Student: The target is a BCR family protein from a Bacillota bacterium: MLGTWCQLTTQGMAQYDQVRGGSRQIMEKGRLIQRLKRIEGQIRGLQRMVDEEQSCGEILTQIAAARAALAGVAKAIFETYSKACIQQALTDEDGGAEVMEDLLQSLSRLIK

The starting design is a 77-residue minibinder: GDEERDPDETPEERLRREKKRTLRRMIRYLDEMEREAEEAIEKAENPAYREELEWDLRFWRELREIFSGALRELEAR

Computed backbone of the complex, before any changes:
Amino acid sequence: MLGTWCQLTTQGMAQYDQVRGGSRQIMEKGRLIQRLKRIEGQIRGLQRMVDEEQSCGEILTQIAAARAALAGVAKAIFETYSKACIQQALTDEDGGAEVMEDLLQSLSRLIK
Amino acid sequence: GDEERDPDETPEERLRREKKRTLRRMIRYLDEMEREAEEAIEKAENPAYREELEWDLRFWRELREIFSGALRELEAR
């Protein structure tokens, strides 16, 4: 699954796109990195809040915001990943069951 | 898997059955997530939190439509 699991590189998706005959849906890597950079800024803000001895309640609120932002990135990645896995499973009549099982495991982790 | 009841099932038919089974399991997870989100939305008093829950519900529903579409295609084959 590693070559087709992560939609942050074009190598796996490029091969899959060519098989599909001209239409492709890929996750824009730049947007994901931008979201992760914003989360990095939130973490740096948390470091300053701790150093400035802001209240634990305020710090926990910002931790919750950072966790929610990261969950949003995970959902975006999973959506792109599931579309790719579904396309592969539908196209490959002689295989694709393992890809589907891996997707199920990823879904259960996302839900936890 | 060797859970099928049809001894004449080809390897290709077995793989299709396994894909359908896995899709049904994923759809059940999503049904549960949708119910939990709907219940949480009903109880939510904070508008910003309610909006977040509504976004989650839409996300789960979109995933379910993707998996349900794939299941219907496999069932039609």
């Amino acid at each position: 699954m590693l070559g087709t699991w992560c939609q942050l590189t074009t190598q796996g998706m490029a091969q899959y796109d060519q098989v599909r005959g001209g239409s492709r849906q890929i996750m824009e890597k730049g947007r994901l990195i931008q979201r992760l950079k914003r989360i990095e800024g939130q973490i740096r803000g948390l470091q300053r809040m701790v150093d400035e001895e802001q209240s634990c309640g305020e710090i926990l609120t910002q931790i919750a915001a950072a966790r929610a932002a990261l969950a949003g990135v995970a959902k975006a990645i999973f959506e792109t990943y599931s579309k790719a896995c579904i396309q592969q499973a539908l196209t490959d009549e002689d295989g694709g069951a393992e890809v589907m099982e891996d997707l199920l495991q990823s879904l259960s982790r996302l839900i936890k | 898997g060797d859970e099928e009841r049809d001894p004449d099932e080809t390897p290709e038919e077995r793989l299709r059955r396994e894909k359908k089974r896995t899709l049904r399991r994923m759809i059940r997870y999503l049904d549960e997530m949708e119910r939990e989100a709907e219940e949480a939305i009903e109880k939510a008093e904070n508008p910003a939190y309610r909006e977040e829950l509504e976004w989650d519900l839409r996300f789960w529903r979109e995933l379910r439509e993707i998996f349900s579409g794939a299941l219907r295609e496999l069932e039609a084959r």

How does it sit?

Tutor: Every structure and outcome here is a computed prediction, with no assay behind it. The binder's first helix runs along the target's D92–G96 loop and the helical stretch from A97 to I111. Its second helix covers target residues K75 to L90 and also reaches L110 and I111.

Student: The first candidate has L23Y and L63V. Binder L23 touches target M100, and L63 touches target F78. What happens?

Tutor: Computed binding drops sharply, and no reliable pose emerges. Tyrosine may crowd one hydrophobic site or valine underfill the other, but their effects can't be separated.

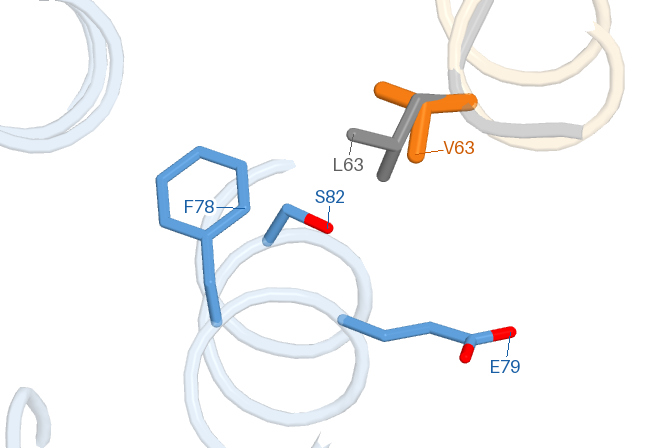
L63V near target F78, E79 and S82, overlaid on the earlier pose, with the old side chain gray, the new one orange and target residues blue. Here and below, any dashes link polar atoms that lie close in one sampled model; the text counts only contacts that most of the models share.

Student: What about K19S with A70L? K19 hydrogen-bonds to the target backbone at A89, D92 and G95, while A70 sits against target I86 and L90.

Tutor: That is a large predicted loss, with the placement uncertain. Serine probably cannot span lysine's backbone partners, and leucine may not fit alanine's space.

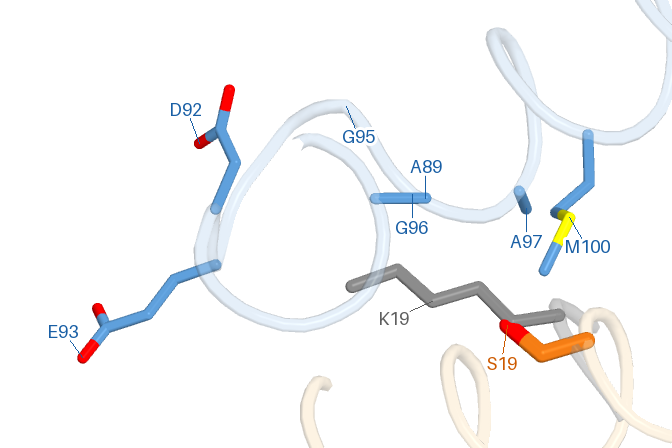
K19S with target A89, D92, E93, G95, G96, A97 and M100.

Student: D56 forms a salt bridge with target K75, and L74 contacts target L90. How do D56L and L74N fare?

Tutor: The candidate ranks far lower and has no trustworthy pose. Removing a charge pair and making a hydrophobic contact polar could both hurt.

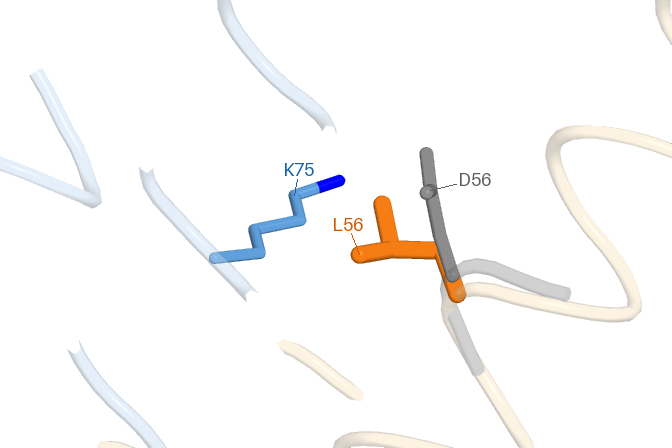
D56L near target K75, overlaid on the earlier pose.

Student: And Y29K? The tyrosine lies across target L104, L107, S108 and I111.

Tutor: It ranks higher and becomes the running best. Lysine keeps L104 and L107, presumably through its hydrocarbon stem. The shrinking footprint doesn't explain the gain.

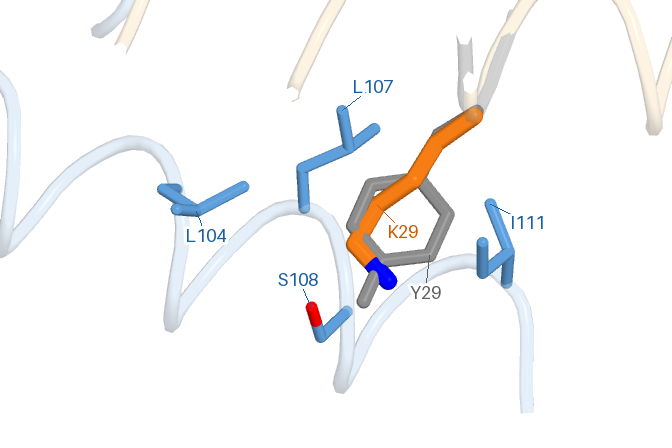
Y29K with target L104, L107, S108 and I111.

Student: T22 touches target M100, E101 and L104, hydrogen-bonding to E101. What does T22I do?

Tutor: Computed binding holds about level, so T22 stays. Isoleucine keeps those neighbors without the hydrogen bond, and binder W55 leaves target K75. Extra hydrophobic surface may offset the missing bond.

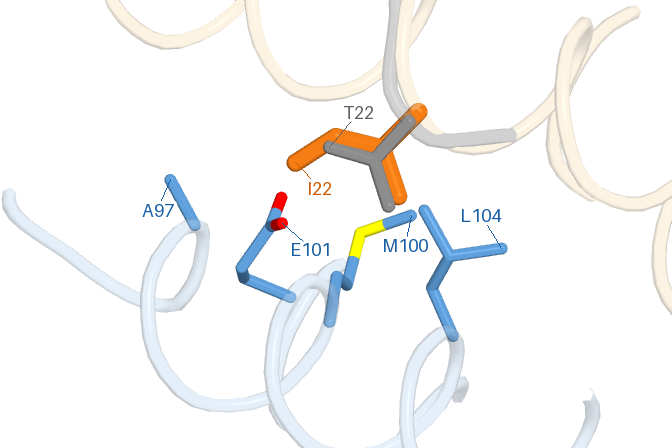
T22I with target A97, M100, E101 and L104.

Student: Suppose D56P and L74V replace the partners of target K75 and L90.

Tutor: The predicted loss is large, with no dependable pose. Proline removes the charge and may distort the second helix, while valine shortens the reach toward L90.

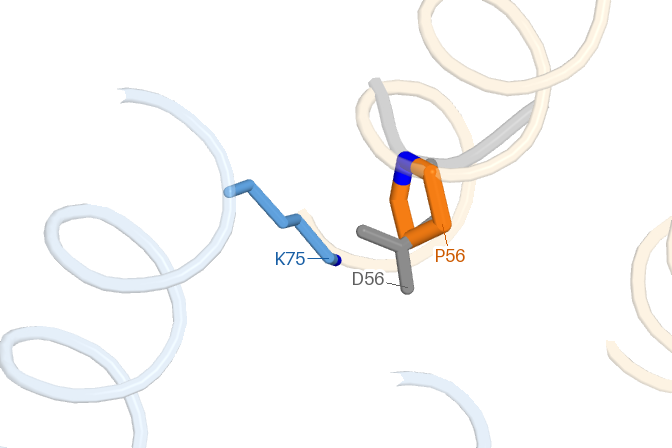
D56P near target K75, overlaid on the earlier pose.

Student: How about L30M with L74F? These leucines meet target L107 and L90, respectively.

Tutor: Computed binding goes down. Methionine retains L107 and phenylalanine touches both A89 and L90, though binder W55 loses K75. The contacts offer no clear cause.

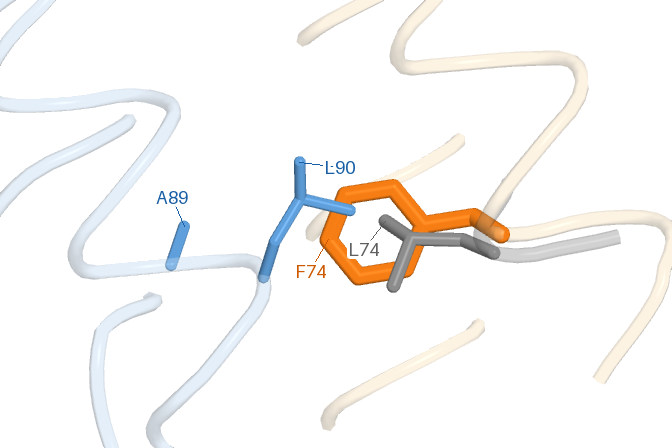
L74F with target A89 and L90.

Student: And D56L alone, at the salt bridge to target K75?

Tutor: It ranks lower. Leucine only grazes K75, and binder W60 loses target L110, so the charge pair probably steadies this end. The steeper drop alongside L74N suggests that substitution also hurt, although the background differed.

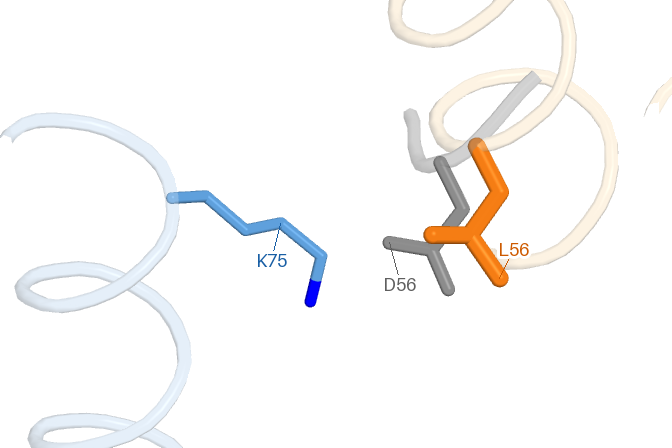
D56L with target K75.

Student: Next come R25E and E52G. R25 pairs with target E101 and touches L104, while E52 just brushes target A68.

Tutor: The ranking hardly moves, and neither is kept. E25 retains only L104, G52 has no lasting target contact, and binder K29 loses L107. The E101 salt bridge looks dispensable.

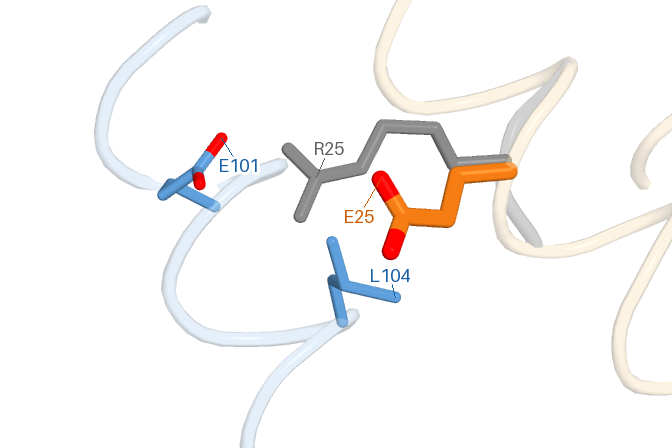
R25E with target E101 and L104.

Student: What if L23V, beside target M100, accompanies E52R, at the fringe near target A68?

Tutor: Computed binding falls steeply. Valine scarcely reaches M100, and arginine finds no steady partner. Binder F67 picks up M100, but binder L15, T22 and W60 each lose contact with part of the target. Underfilling at position 23 is plausible, though not isolated.

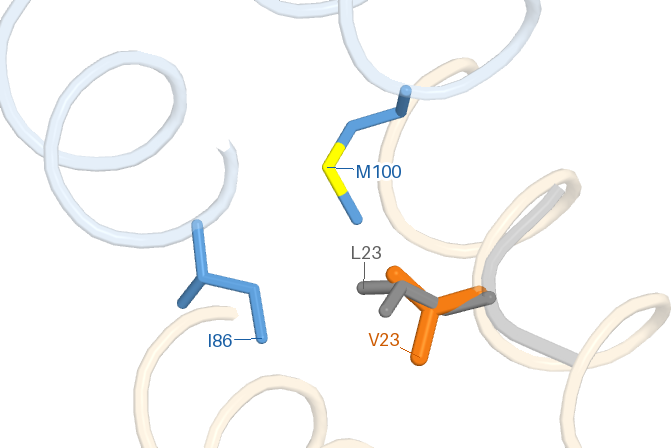
L23V with target I86 and M100.

Student: E12 sits near the like-charged target E93, and L15 rests against target D94. What comes of E12R with L15Q?

Tutor: A predicted gain, and both join Y29K in the running best. R12 forms salt bridges with E93 and D94. Q15 touches D94 and G95 and hydrogen-bonds to the backbone of G96 and A97, while binder W55 loses K75. Both seem suited to this acidic loop and its available backbone, so neither gets sole credit.

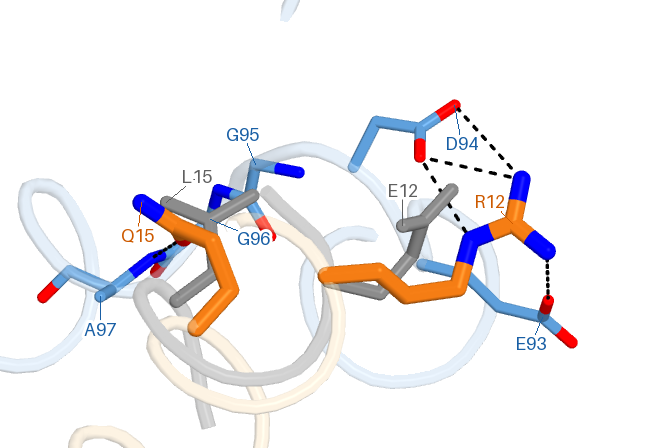
L15Q and E12R with target E93, D94, G95, G96 and A97.

Student: Now T22I is paired with L63H. T22 hydrogen-bonds to target E101, and L63 contacts target F78.

Tutor: Predicted binding is essentially unchanged, so neither carries forward. I22 again gives up the bond, and binder R21 replaces R25 as E101's salt-bridge partner. H63 keeps F78, adds E79 and hydrogen-bonds to S82, perhaps compensating for its greater polarity.

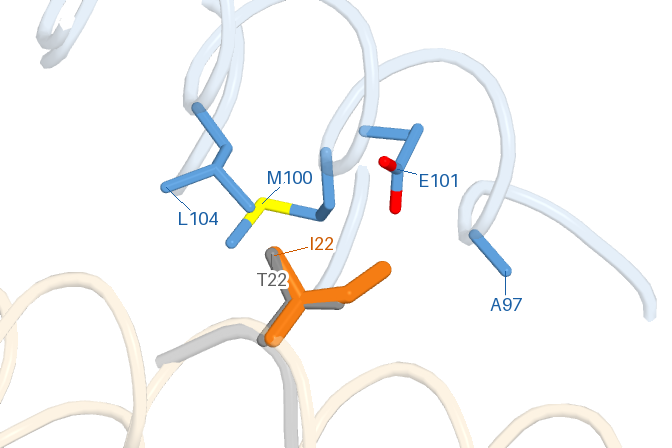
T22I with target A97, M100, E101 and L104.

Student: What about R12N and K19R? R12 pairs with target E93 and D94, and K19 grips the backbone in and beside that loop.

Tutor: This candidate ranks much lower. N12 has no steady contact. R19 bridges to D92 and bonds to the A89 and E93 backbone, but lacks lysine's backbone bonds to D92 and G95. Binder Q15 also loses much of its hold, so arginine may disturb the fit around the loop.

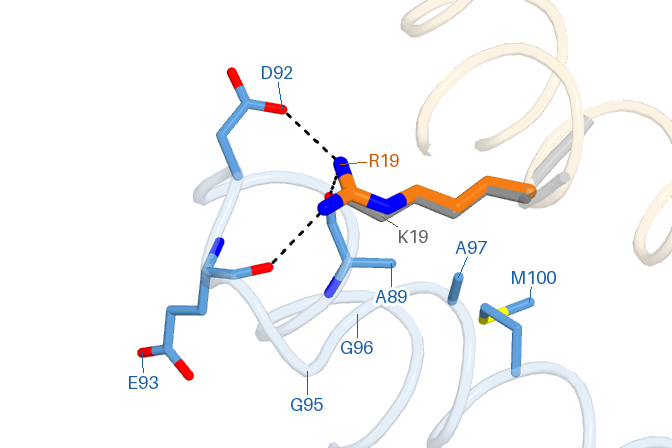
K19R with target A89, D92, E93, G95, G96, A97 and M100.

Student: Take R12W, at those same salt bridges, with L30F, against target L107.

Tutor: It ranks about the same and isn't adopted. W12 only skims E93 and D94, while F30 keeps L107 and adds F78. Either that packing compensates or R12's bridges matter little, which would point toward K19R in the previous loss.

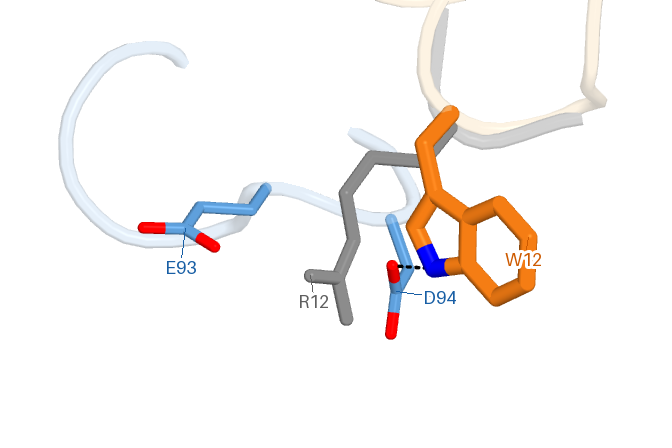
R12W with target E93 and D94.

Student: And T22W, where threonine meets target M100, E101 and L104?

Tutor: Computed binding goes far down. Tryptophan touches the same residues without the hydrogen bond, while binder K29 loses L104 and F67 loses S82. Isoleucine was tolerated without that bond, so bulk is the likelier problem.

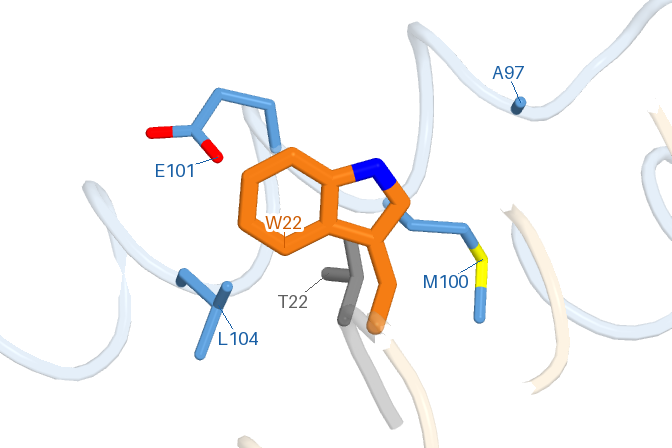
T22W with target A97, M100, E101 and L104.

Student: How do L23F and M33I do? L23 contacts target M100, and M33 contacts target I111.

Tutor: They bring a predicted loss. F23 adds I86 and A89, and I33 adds L107, but binder Q15 loses its G96 bond, K29 loses L104 and F59 loses L110. The new shapes may shift the helices out of their fit.

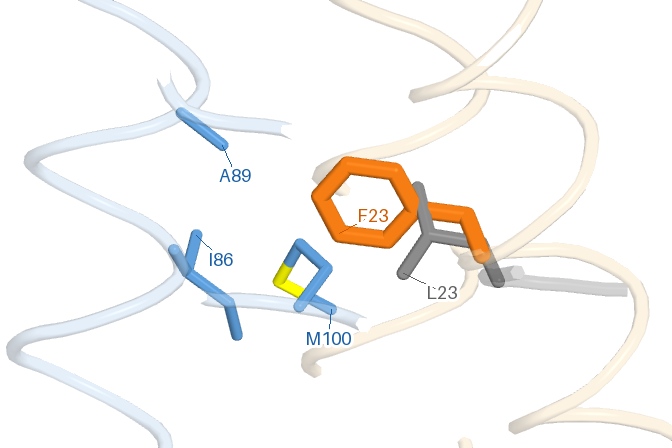
L23F with target I86, A89 and M100.

Student: F67 nestles among target F78, S82, I86 and L103. What follows from F67A?

Tutor: The candidate ranks lower. Alanine makes no lasting target contact, and although binder I66 gains I86, W60 loses I111. Removing the ring probably leaves a hydrophobic cavity.

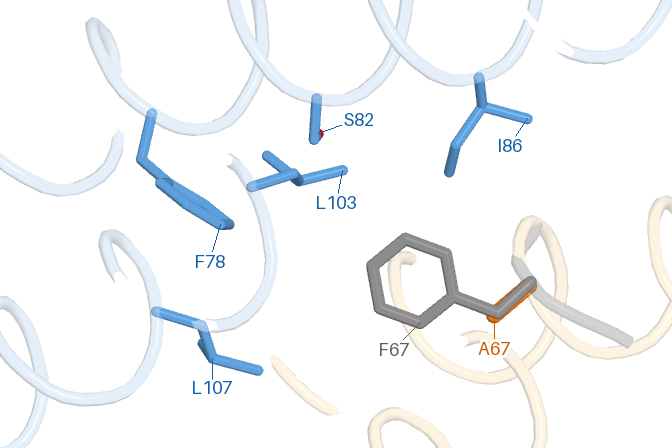
F67A with target F78, S82, I86, L103 and L107.

Student: And E73F, where glutamate now only brushes target L90?

Tutor: There is no clear predicted change, so E73 stays. Phenylalanine settles against L90, but binder R77 loses its hydrogen bond to that residue's backbone, possibly an even trade.

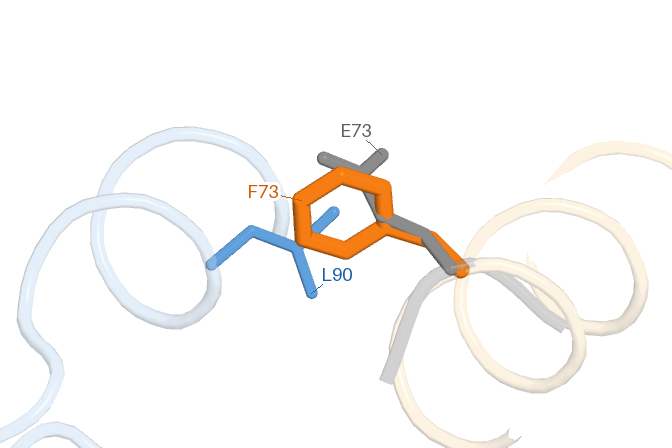
E73F with target L90.

Student: Which design is best overall?

Tutor: The one carrying E12R, L15Q and Y29K, which ranks far above the start and has a confidently predicted interface: GDEERDPDETPRERQRREKKRTLRRMIRKLDEMEREAEEAIEKAENPAYREELEWDLRFWRELREIFSGALRELEAR

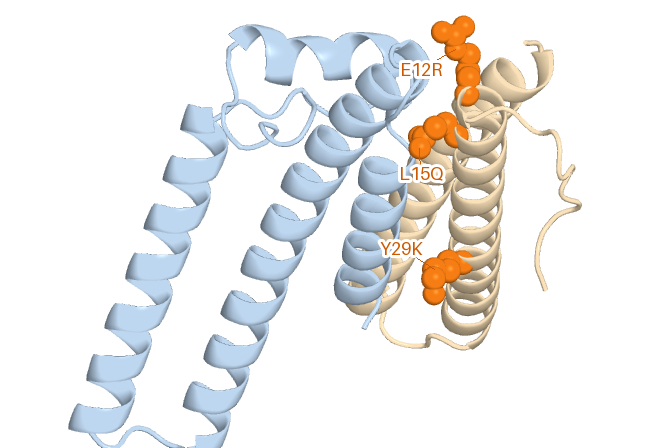
The whole final complex, with the target pale blue, the binder pale orange and side chains that differ from the start as orange spheres.

Student: So what does this target want from a binder?

Tutor: At the target's acidic loop, the predictions favor polar side chains that reach its backbone: lysine at binder position 19 and glutamine at 15, with arginine at 12 helpful perhaps but apparently replaceable. Target K75 favors an acidic partner at 56.

Across the hydrophobic face, they favor the ring of F67 against target F78, I86 and L103, a modest side chain such as threonine or isoleucine at 22, and lysine over tyrosine at 29. Leucine is the safest choice at 23, against M100, and at 74, against L90, though both were only changed in pairs. Positions 25 and 73 look more forgiving.

The predictions argue against great bulk at 22, emptying position 67, removing the charge at 56 and, less certainly, replacing K19. They also give no reason to add contacts for their own sake, since several larger side chains touch more of the target without any computed gain.